Student: The target is ribosome hibernation promoting factor from Bdellovibrionota: MTLNISFKHLDPTDAIKNYTSEKSEKLRKYFNGKTAISWNFTVEKANHIAHCHLIGNNMNYFGEATTTDLYASIDLAIDKIETQLRKHKEKIKNHHKQAKETNEEESS

The starting nanobody, numbered sequentially rather than by an antibody scheme, is: EVQLVESGGGLVQPGRSLTLSCAASGFTVRNYVVGWYRQAPGKQRELVAAIINGHLFYADSVKGRFTISRDNAKNSIYLQMNSLRPEDTALYYCAAGGKYSHLFYWGQGTQVTVSS

The two are predicted to dock like this:
């Protein structure tokens, strides 16, 4: 798992970096291969925005949350991504019992 | 509407370089996760390099040899491949993903063959 973190309008701290890394590690169980996770943290007035974008298993996932507490925003963003990953993991398990699958790209 | 077209593949000797290009249409690469994947015969498609919200990611096998870049004015994505090895032989795919879909858009691929 490769983790990159950027800060805008707030000072980086080891506490935030370590918390983000620990919470991001919870997502590893949903992936069989290399994963890349990008976090961007921003503060606007009292709003602490945590933006996370993740790629793995040839897919991408996005979670964002805004609260008055950056740690709470990180937790919520992780929860949003984990919900998406749980639903996708259930589909993968069902595919072992089904016929051929097709990988298609859609027009935006 | 959305289309990705790769180019720049070919047959090269070990140690040589190639530049892959990916022209995008139907969307703006600036607003997307963009990357390069490769698939060797009999293997699963694997991530080679990506740009995610300004952060660069590389597979361990290509770190220091490959460089991903994006040119927003040309709506294009590039992969500079230096010090090519036979194990880099694969079909290389350009990929793009947005925040509203878990699926990537894929190109048709460009073949890179590294052989003595």
């Amino acid at each position: 798992m490769t983790l990159n973190i950027s800060f805008k309008h707030l000072d980086p701290t080891d506490a935030i970096k370590n918390y983000t890394s620990e919470k991001s590690e919870k997502l590893r169980k949903y992936f069989n291969g290399k994963t890349a996770i990008s976090w961007n943290f921003t503060v606007e007035k009292a709003n602490h925005i945590a933006h996370c974008h993740l790629i793995g298993n040839n897919m991408n996932y996005f979670g964002e949350a805004t609260t008055t507490d950056l740690y709470a925003s990180i937790d919520l963003a992780i929860d949003k991504i984990e919900t998406q990953l749980r639903k996708h993991k259930e589909k993968i398990k069902n595919h072992h019992k089904q016929a051929k699958e097709t990988n298609e790209e859609e027009s935006s | 509407e959305v289309q990705l077209v790769e180019s720049g593949g070919g047959l090269v000797q070990p140690g040589r370089s190639l530049t892959l290009s990916c022209a995008a249409s139907g969307f703006t690469v600036r607003n997307y996760v963009v990357g390069w994947y490769r698939q060797a015969p009999g293997k699963q498609r694997e991530l080679v390099a990506a740009i995610i919200n300004g952060h660069l990611f590389y597979a361990d096998s290509v770190k220091g040899r490959f460089t991903i870049s994006r040119d927003n004015a040309k709506n294009s994505i590039y992969l500079q491949m230096n010090s090519l090895r036979p194990e880099d032989t694969a079909l290389y795919y350009c990929a793009a993903g947005g925040k509203y879909s878990h699926l990537f858009y894929w190109g048709q691929g460009t073949q890179v063959t590294v052989s003595s």

Where do they meet?

Tutor: Mainly along the target's strands, around residues 2–6, 35–40 and 53–62. All structures and binding effects here are computed, not measured, and may be mistaken.

Student: Is binder alanine 59 to phenylalanine predicted to hold the target more firmly?

Tutor: Yes, more firmly. In CDR2, Ala59 has no steady contact, whereas phenylalanine lies against target Lys34, Thr35 and Ala36, probably filling unused space. Binder Glu46 also gains a salt bridge to Lys34. This mutant becomes the parent sequence, which only an improvement replaces.

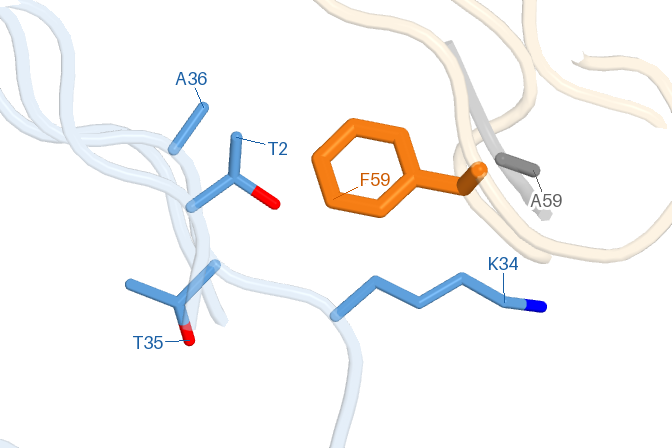
Alanine 59 to phenylalanine beside target Lys34, Thr35 and Ala36, with the old side chain gray, the new orange and target residues blue. The close-ups each come from a single predicted structure, whose polar contacts are dashed; the text follows the consensus of the predictions, so the two can differ.

Student: Does the mutant with phenylalanines 57 and 104 both changed to leucine bind less well in prediction?

Tutor: Yes, less well. In CDR2, Leu57 gains target Leu3 but loses Ile37 and Ser38, while Leu104 in CDR3 keeps its partners. That suggests the ring at 57 matters, though neither substitution is isolated.

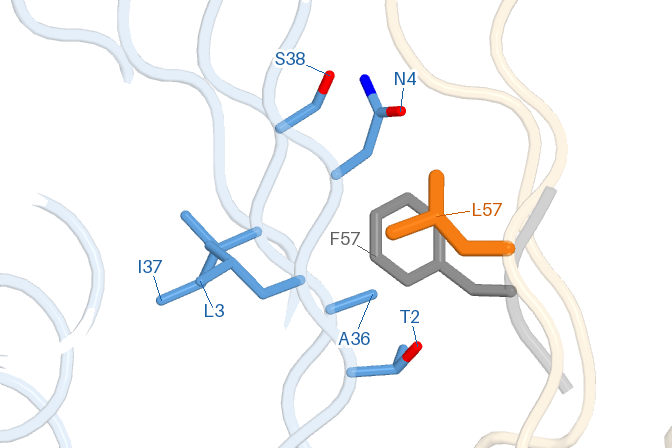
Phenylalanine 57 to leucine near target Leu3, Ile37 and Ser38.

Student: Is the predicted effect of valine 33 to tyrosine with leucine 56 to histidine positive, negative or null?

Tutor: Negative. In CDR1, Tyr33 keeps target His53 but loses Ile55, and binder position 56 loses its backbone hydrogen bond to target Asn4. Tyrosine may be too bulky here.

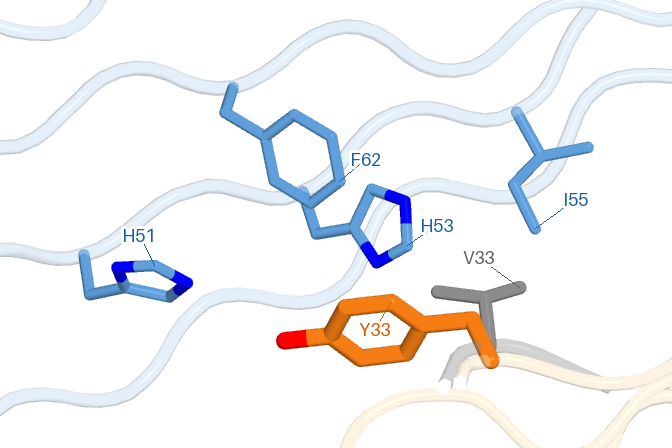
Valine 33 to tyrosine near target His53 and Ile55.

Student: I'm curious whether phenylalanine 59 to proline with histidine 102 to tyrosine tightens modelled binding.

Tutor: No, it is predicted to be far weaker. In the parent sequence, Phe59 covers target Lys34 to Ala36, and CDR3's His102 hydrogen-bonds to target Asn60. The mutant cannot be placed reliably, so contacts offer no explanation.

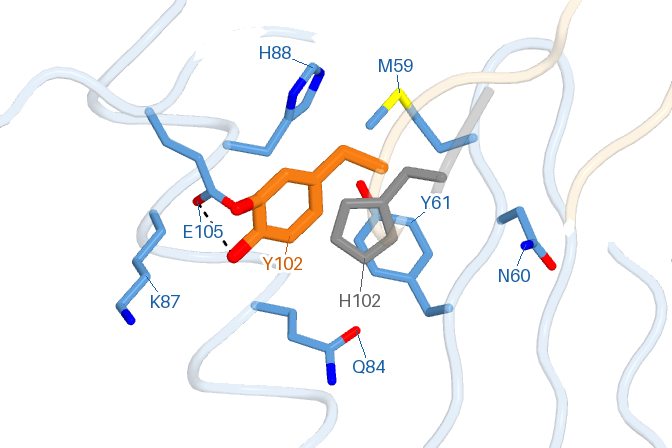
Histidine 102 to tyrosine near target Asn60, Tyr61 and Gln84.

Student: Should we expect weaker binding from asparagine 53 to serine with histidine 102 to asparagine?

Tutor: No, better binding is predicted, and both carry forward. Asn102 retains the bonds to target Asn60 and adds one to Gln84, which suits an amide. Binder position 53 only grazes the target either way, so 102 seems the likelier contributor, without proof.

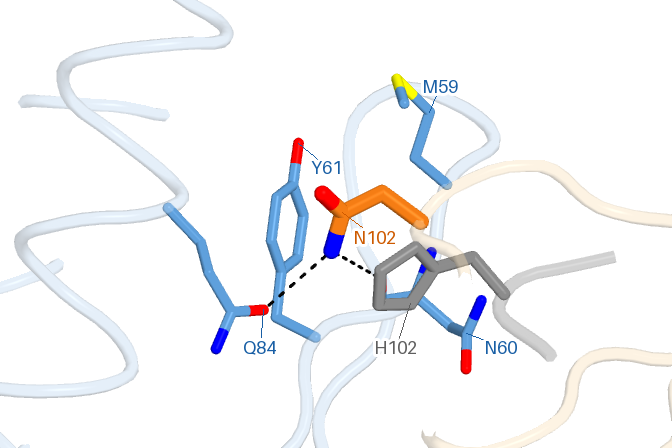
Histidine 102 to asparagine near target Asn60, Tyr61 and Gln84.

Student: What is the computed effect of lysine 99 to tyrosine on affinity?

Tutor: Strongly negative. This CDR3 residue leaves target Phe62 for His51 and His53, and binder Ile52 loses its backbone bond to target Ser38. The rigid ring may unsettle CDR2.

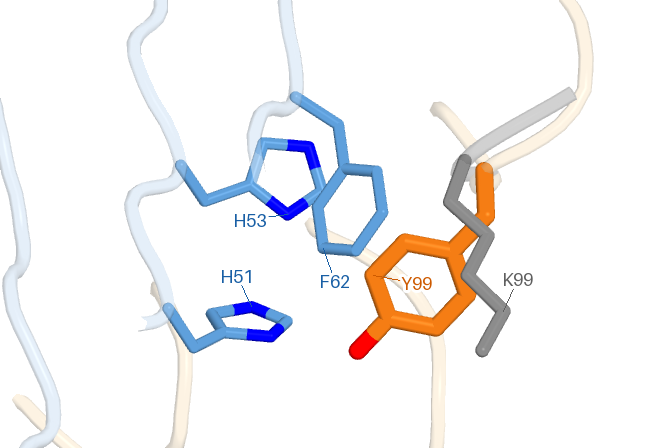
Lysine 99 to tyrosine near target His51, His53 and Phe62.

Student: Does glycine 98 to serine with phenylalanine 104 to leucine give a firmer predicted grip?

Tutor: Yes, firmer, and both join the parent sequence. Ser98, like glycine, only brushes the target. Leu104 loses target Ile55 but still rests on Asn58, Met59 and Asn60, while binder Phe59 gains target Thr2. These small changes don't clearly explain the gain.

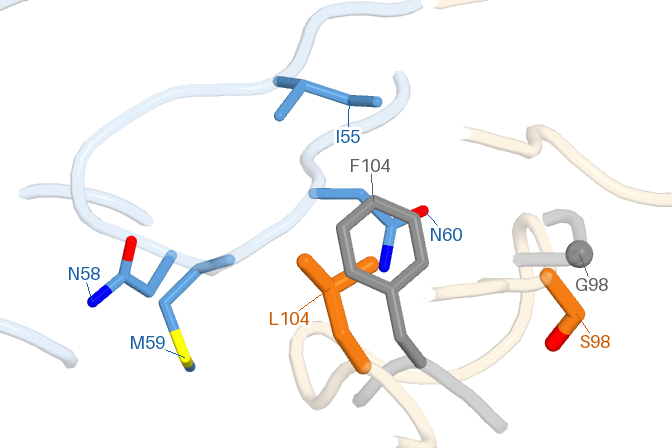
Phenylalanine 104 to leucine and glycine 98 to serine, with target Ile55 and Asn58 to Asn60.

Student: Is isoleucine 52 to leucine with serine 98 to glutamate modelled to bind less well?

Tutor: Yes, less well. In CDR2, Leu52 keeps isoleucine's partners, but the binder shifts and its Phe59 loses target Thr2. Glu98 scarcely reaches the target. Either altered branching or the added charge could be responsible.

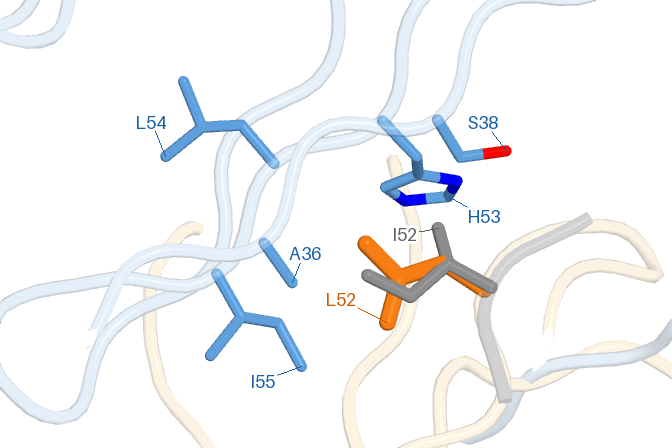
Isoleucine 52 to leucine near target Ala36, Ser38 and Ile55.

Student: Which way does predicted affinity move with phenylalanine 57 to threonine and lysine 99 to leucine?

Tutor: Sharply down. Thr57 hydrogen-bonds to target Asn4 but loses Ile37 and Ser38, while Leu99 keeps target Phe62 and adds His53. Binder Asp60's salt bridge to target Lys34 disappears. Losing the broad ring, the charge or both may matter.

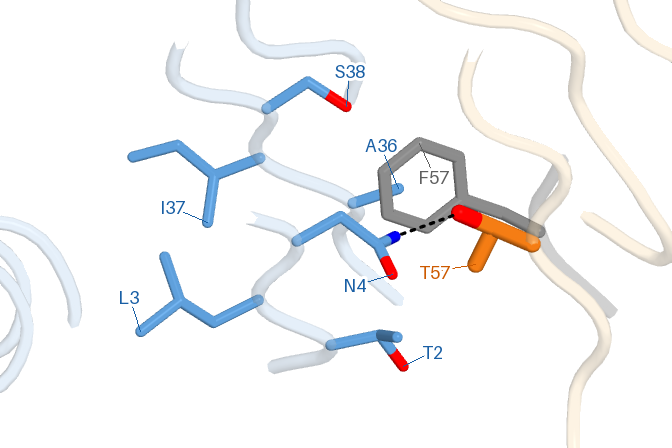
Phenylalanine 57 to threonine near target Asn4, Ile37 and Ser38.

Student: Would leucine 56 to histidine with asparagine 102 to histidine hold more firmly?

Tutor: No, about as firmly in prediction, so the parent sequence stays. His56 keeps the bond to target Asn4, and His102 keeps its main-chain pairing with Asn60 despite losing asparagine's side-chain bonds. Backbone contacts may explain the tolerance.

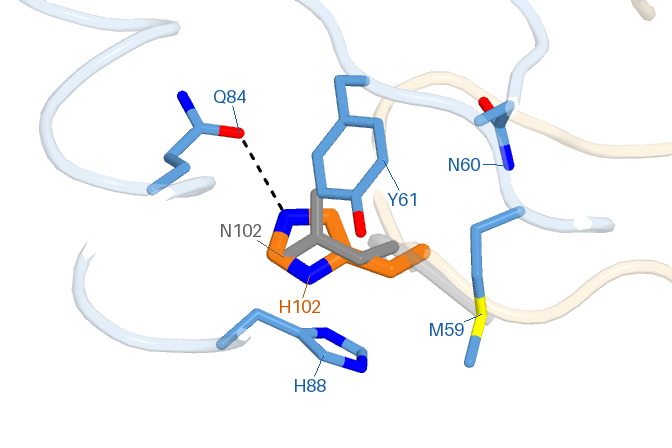
Asparagine 102 to histidine near target Asn60, Tyr61 and Gln84.

Student: Does isoleucine 52 to proline with histidine 55 to phenylalanine weaken computed binding?

Tutor: Yes, greatly. Pro52 retains only target His53, and Phe55 leaves target Asn4, Ile5 and Ser6 for Asn40. Both lose their hydrogen bonds to target Ser38. Proline may distort CDR2, and phenylalanine lacks histidine's polar nitrogens.

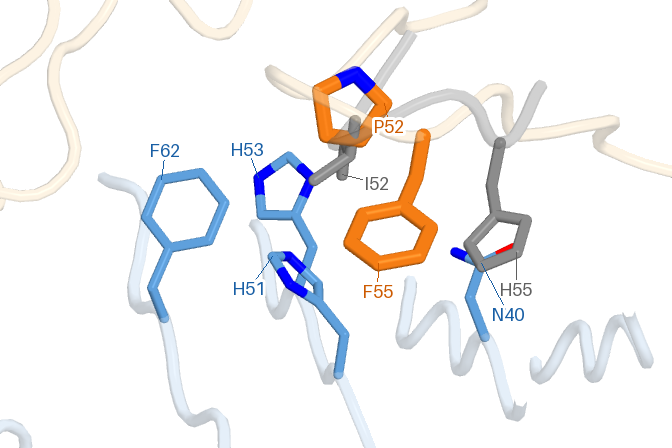
Histidine 55 to phenylalanine and isoleucine 52 to proline near target Asn40 and His53, with the old binder overlaid on the new pose.

Student: Is returning phenylalanine 59 to alanine positive, negative or null?

Tutor: Negative for predicted affinity. Packing against target Thr2 and Lys34 to Ala36 dwindles to a faint touch on Lys34, and binder Asp60 loses its salt bridge. This single substitution supports the ring's value.

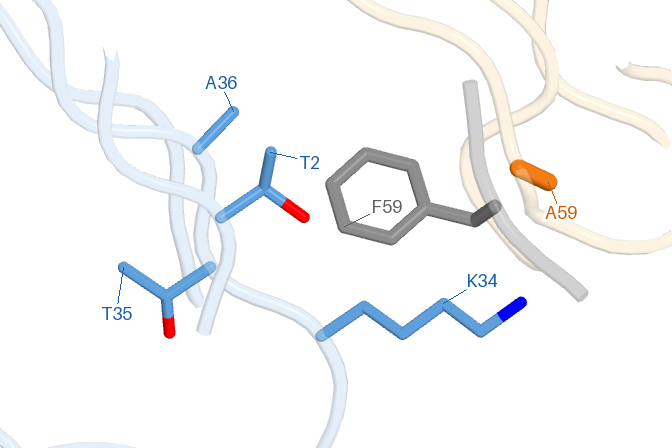
Phenylalanine 59 to alanine near target Thr2 and Lys34 to Ala36.

Student: I wonder whether isoleucine 52 to tyrosine with histidine 55 to glutamine binds more firmly.

Tutor: No, far less firmly in prediction. Both original residues hydrogen-bond to target Ser38. Tyrosine might crowd that spot, but no trustworthy arrangement emerges to check this against.

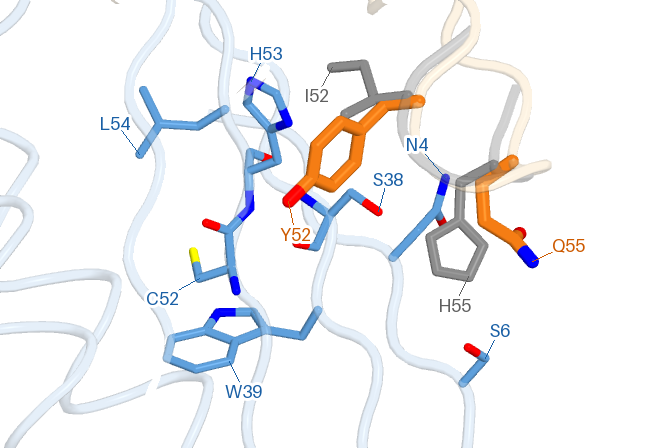
Isoleucine 52 to tyrosine and histidine 55 to glutamine, overlaid on the parent sequence's pose near target Asn4, Ser38 and His53.

Student: Is phenylalanine 59 to alanine with asparagine 102 to proline expected to bind less well?

Tutor: Yes, much less well. Ala59 again gives up packing, while Pro102 keeps backbone bonds to target Asn60 but loses Gln84. The drop exceeds that for alanine alone, so proline probably adds harm, perhaps by constraining CDR3.

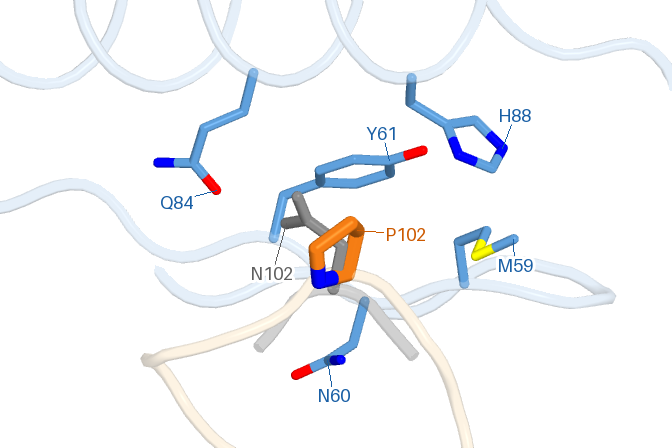
Asparagine 102 to proline near target Asn60, Tyr61 and Gln84.

Student: And the predicted effect of phenylalanine 59 to alanine with leucine 103 to lysine?

Tutor: Strongly negative. Beyond the missing ring, CDR3 loses Leu103's packing against target Met59. Charged lysine hardly engages that nonpolar side chain, which plausibly deepens the loss.

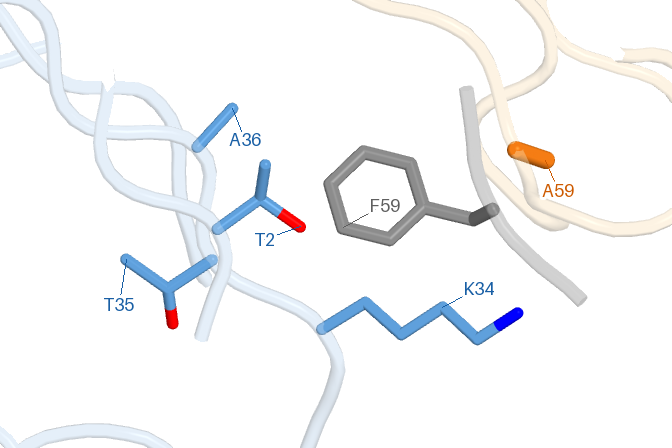
Phenylalanine 59 to alanine beside target Thr2, Lys34, Thr35 and Ala36.

Student: Does alanine 50 to isoleucine with histidine 55 to serine strengthen modelled binding?

Tutor: No, it is predicted to weaken greatly. Ile50 sits more snugly against target Ile55, but Ser55 loses target Ile5, Ser6 and Ser38, keeping only Asn4. Binder Ile52 and Leu56 also lose backbone bonds. Serine may be too short, or isoleucine may displace CDR2.

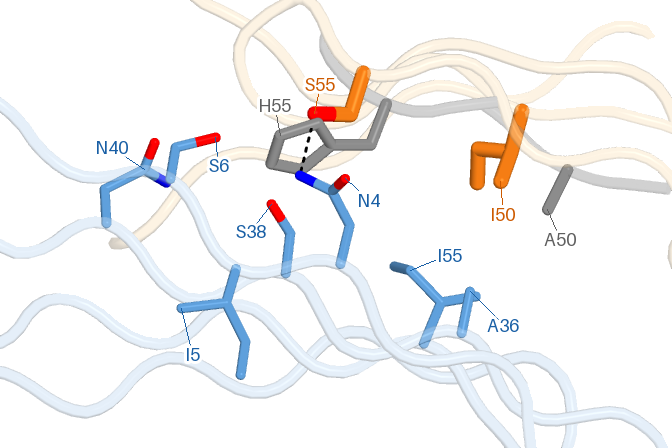
Histidine 55 to serine and alanine 50 to isoleucine near target Asn4, Ser38 and Ile55.

Student: Does the lysine 99 to glutamate mutant bind less well?

Tutor: Yes, far less well in prediction. Glu99 keeps target Phe62 and hydrogen-bonds to His51 and His53, yet binder Ile52 and His55 lose their bonds to target Ser38. As with tyrosine, engaging those histidines may pull CDR2 out of position.

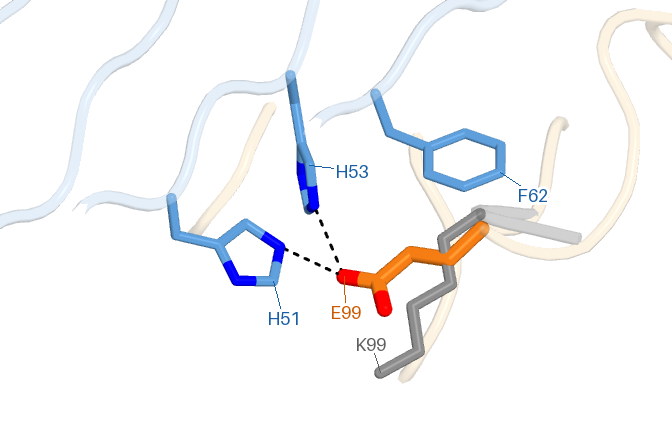
Lysine 99 to glutamate near target His51, His53 and Phe62.

Student: Which design comes out best?

Tutor: The one combining asparagine 53 to serine, alanine 59 to phenylalanine, glycine 98 to serine, histidine 102 to asparagine and phenylalanine 104 to leucine. It has a confidently modelled interface and is predicted to bind far better than the start: EVQLVESGGGLVQPGRSLTLSCAASGFTVRNYVVGWYRQAPGKQRELVAAIISGHLFYFDSVKGRFTISRDNAKNSIYLQMNSLRPEDTALYYCAAGSKYSNLLYWGQGTQVTVSS

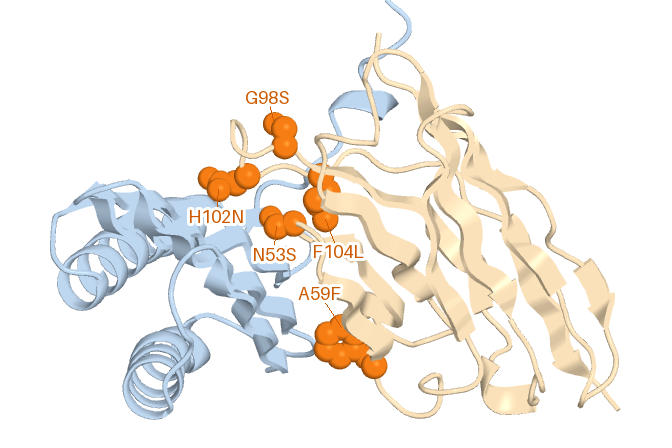
The final complex, with target pale blue, binder pale orange and substituted side chains as orange spheres.

Student: What does this target want from a binder?

Tutor: In CDR2, the predictions favor phenylalanines at 57 and 59 to cover the strands, with branched Ile52 and polar His55 bonding to target Ser38. Acidic binder residues Glu46 and Asp60 pair with target Lys34. In CDR3, they favor lysine at 99, asparagine or histidine at 102 pairing with target Asn60's backbone, and leucines at 103 and 104 against target Met59.

They disfavor shrinking Phe59 or replacing Lys99, even when a replacement adds hydrogen bonds. Less certainly, since these substitutions come in pairs, they disfavor interface prolines, tyrosine at 33 or 52, smaller residues at 55 or 57, and lysine at 103.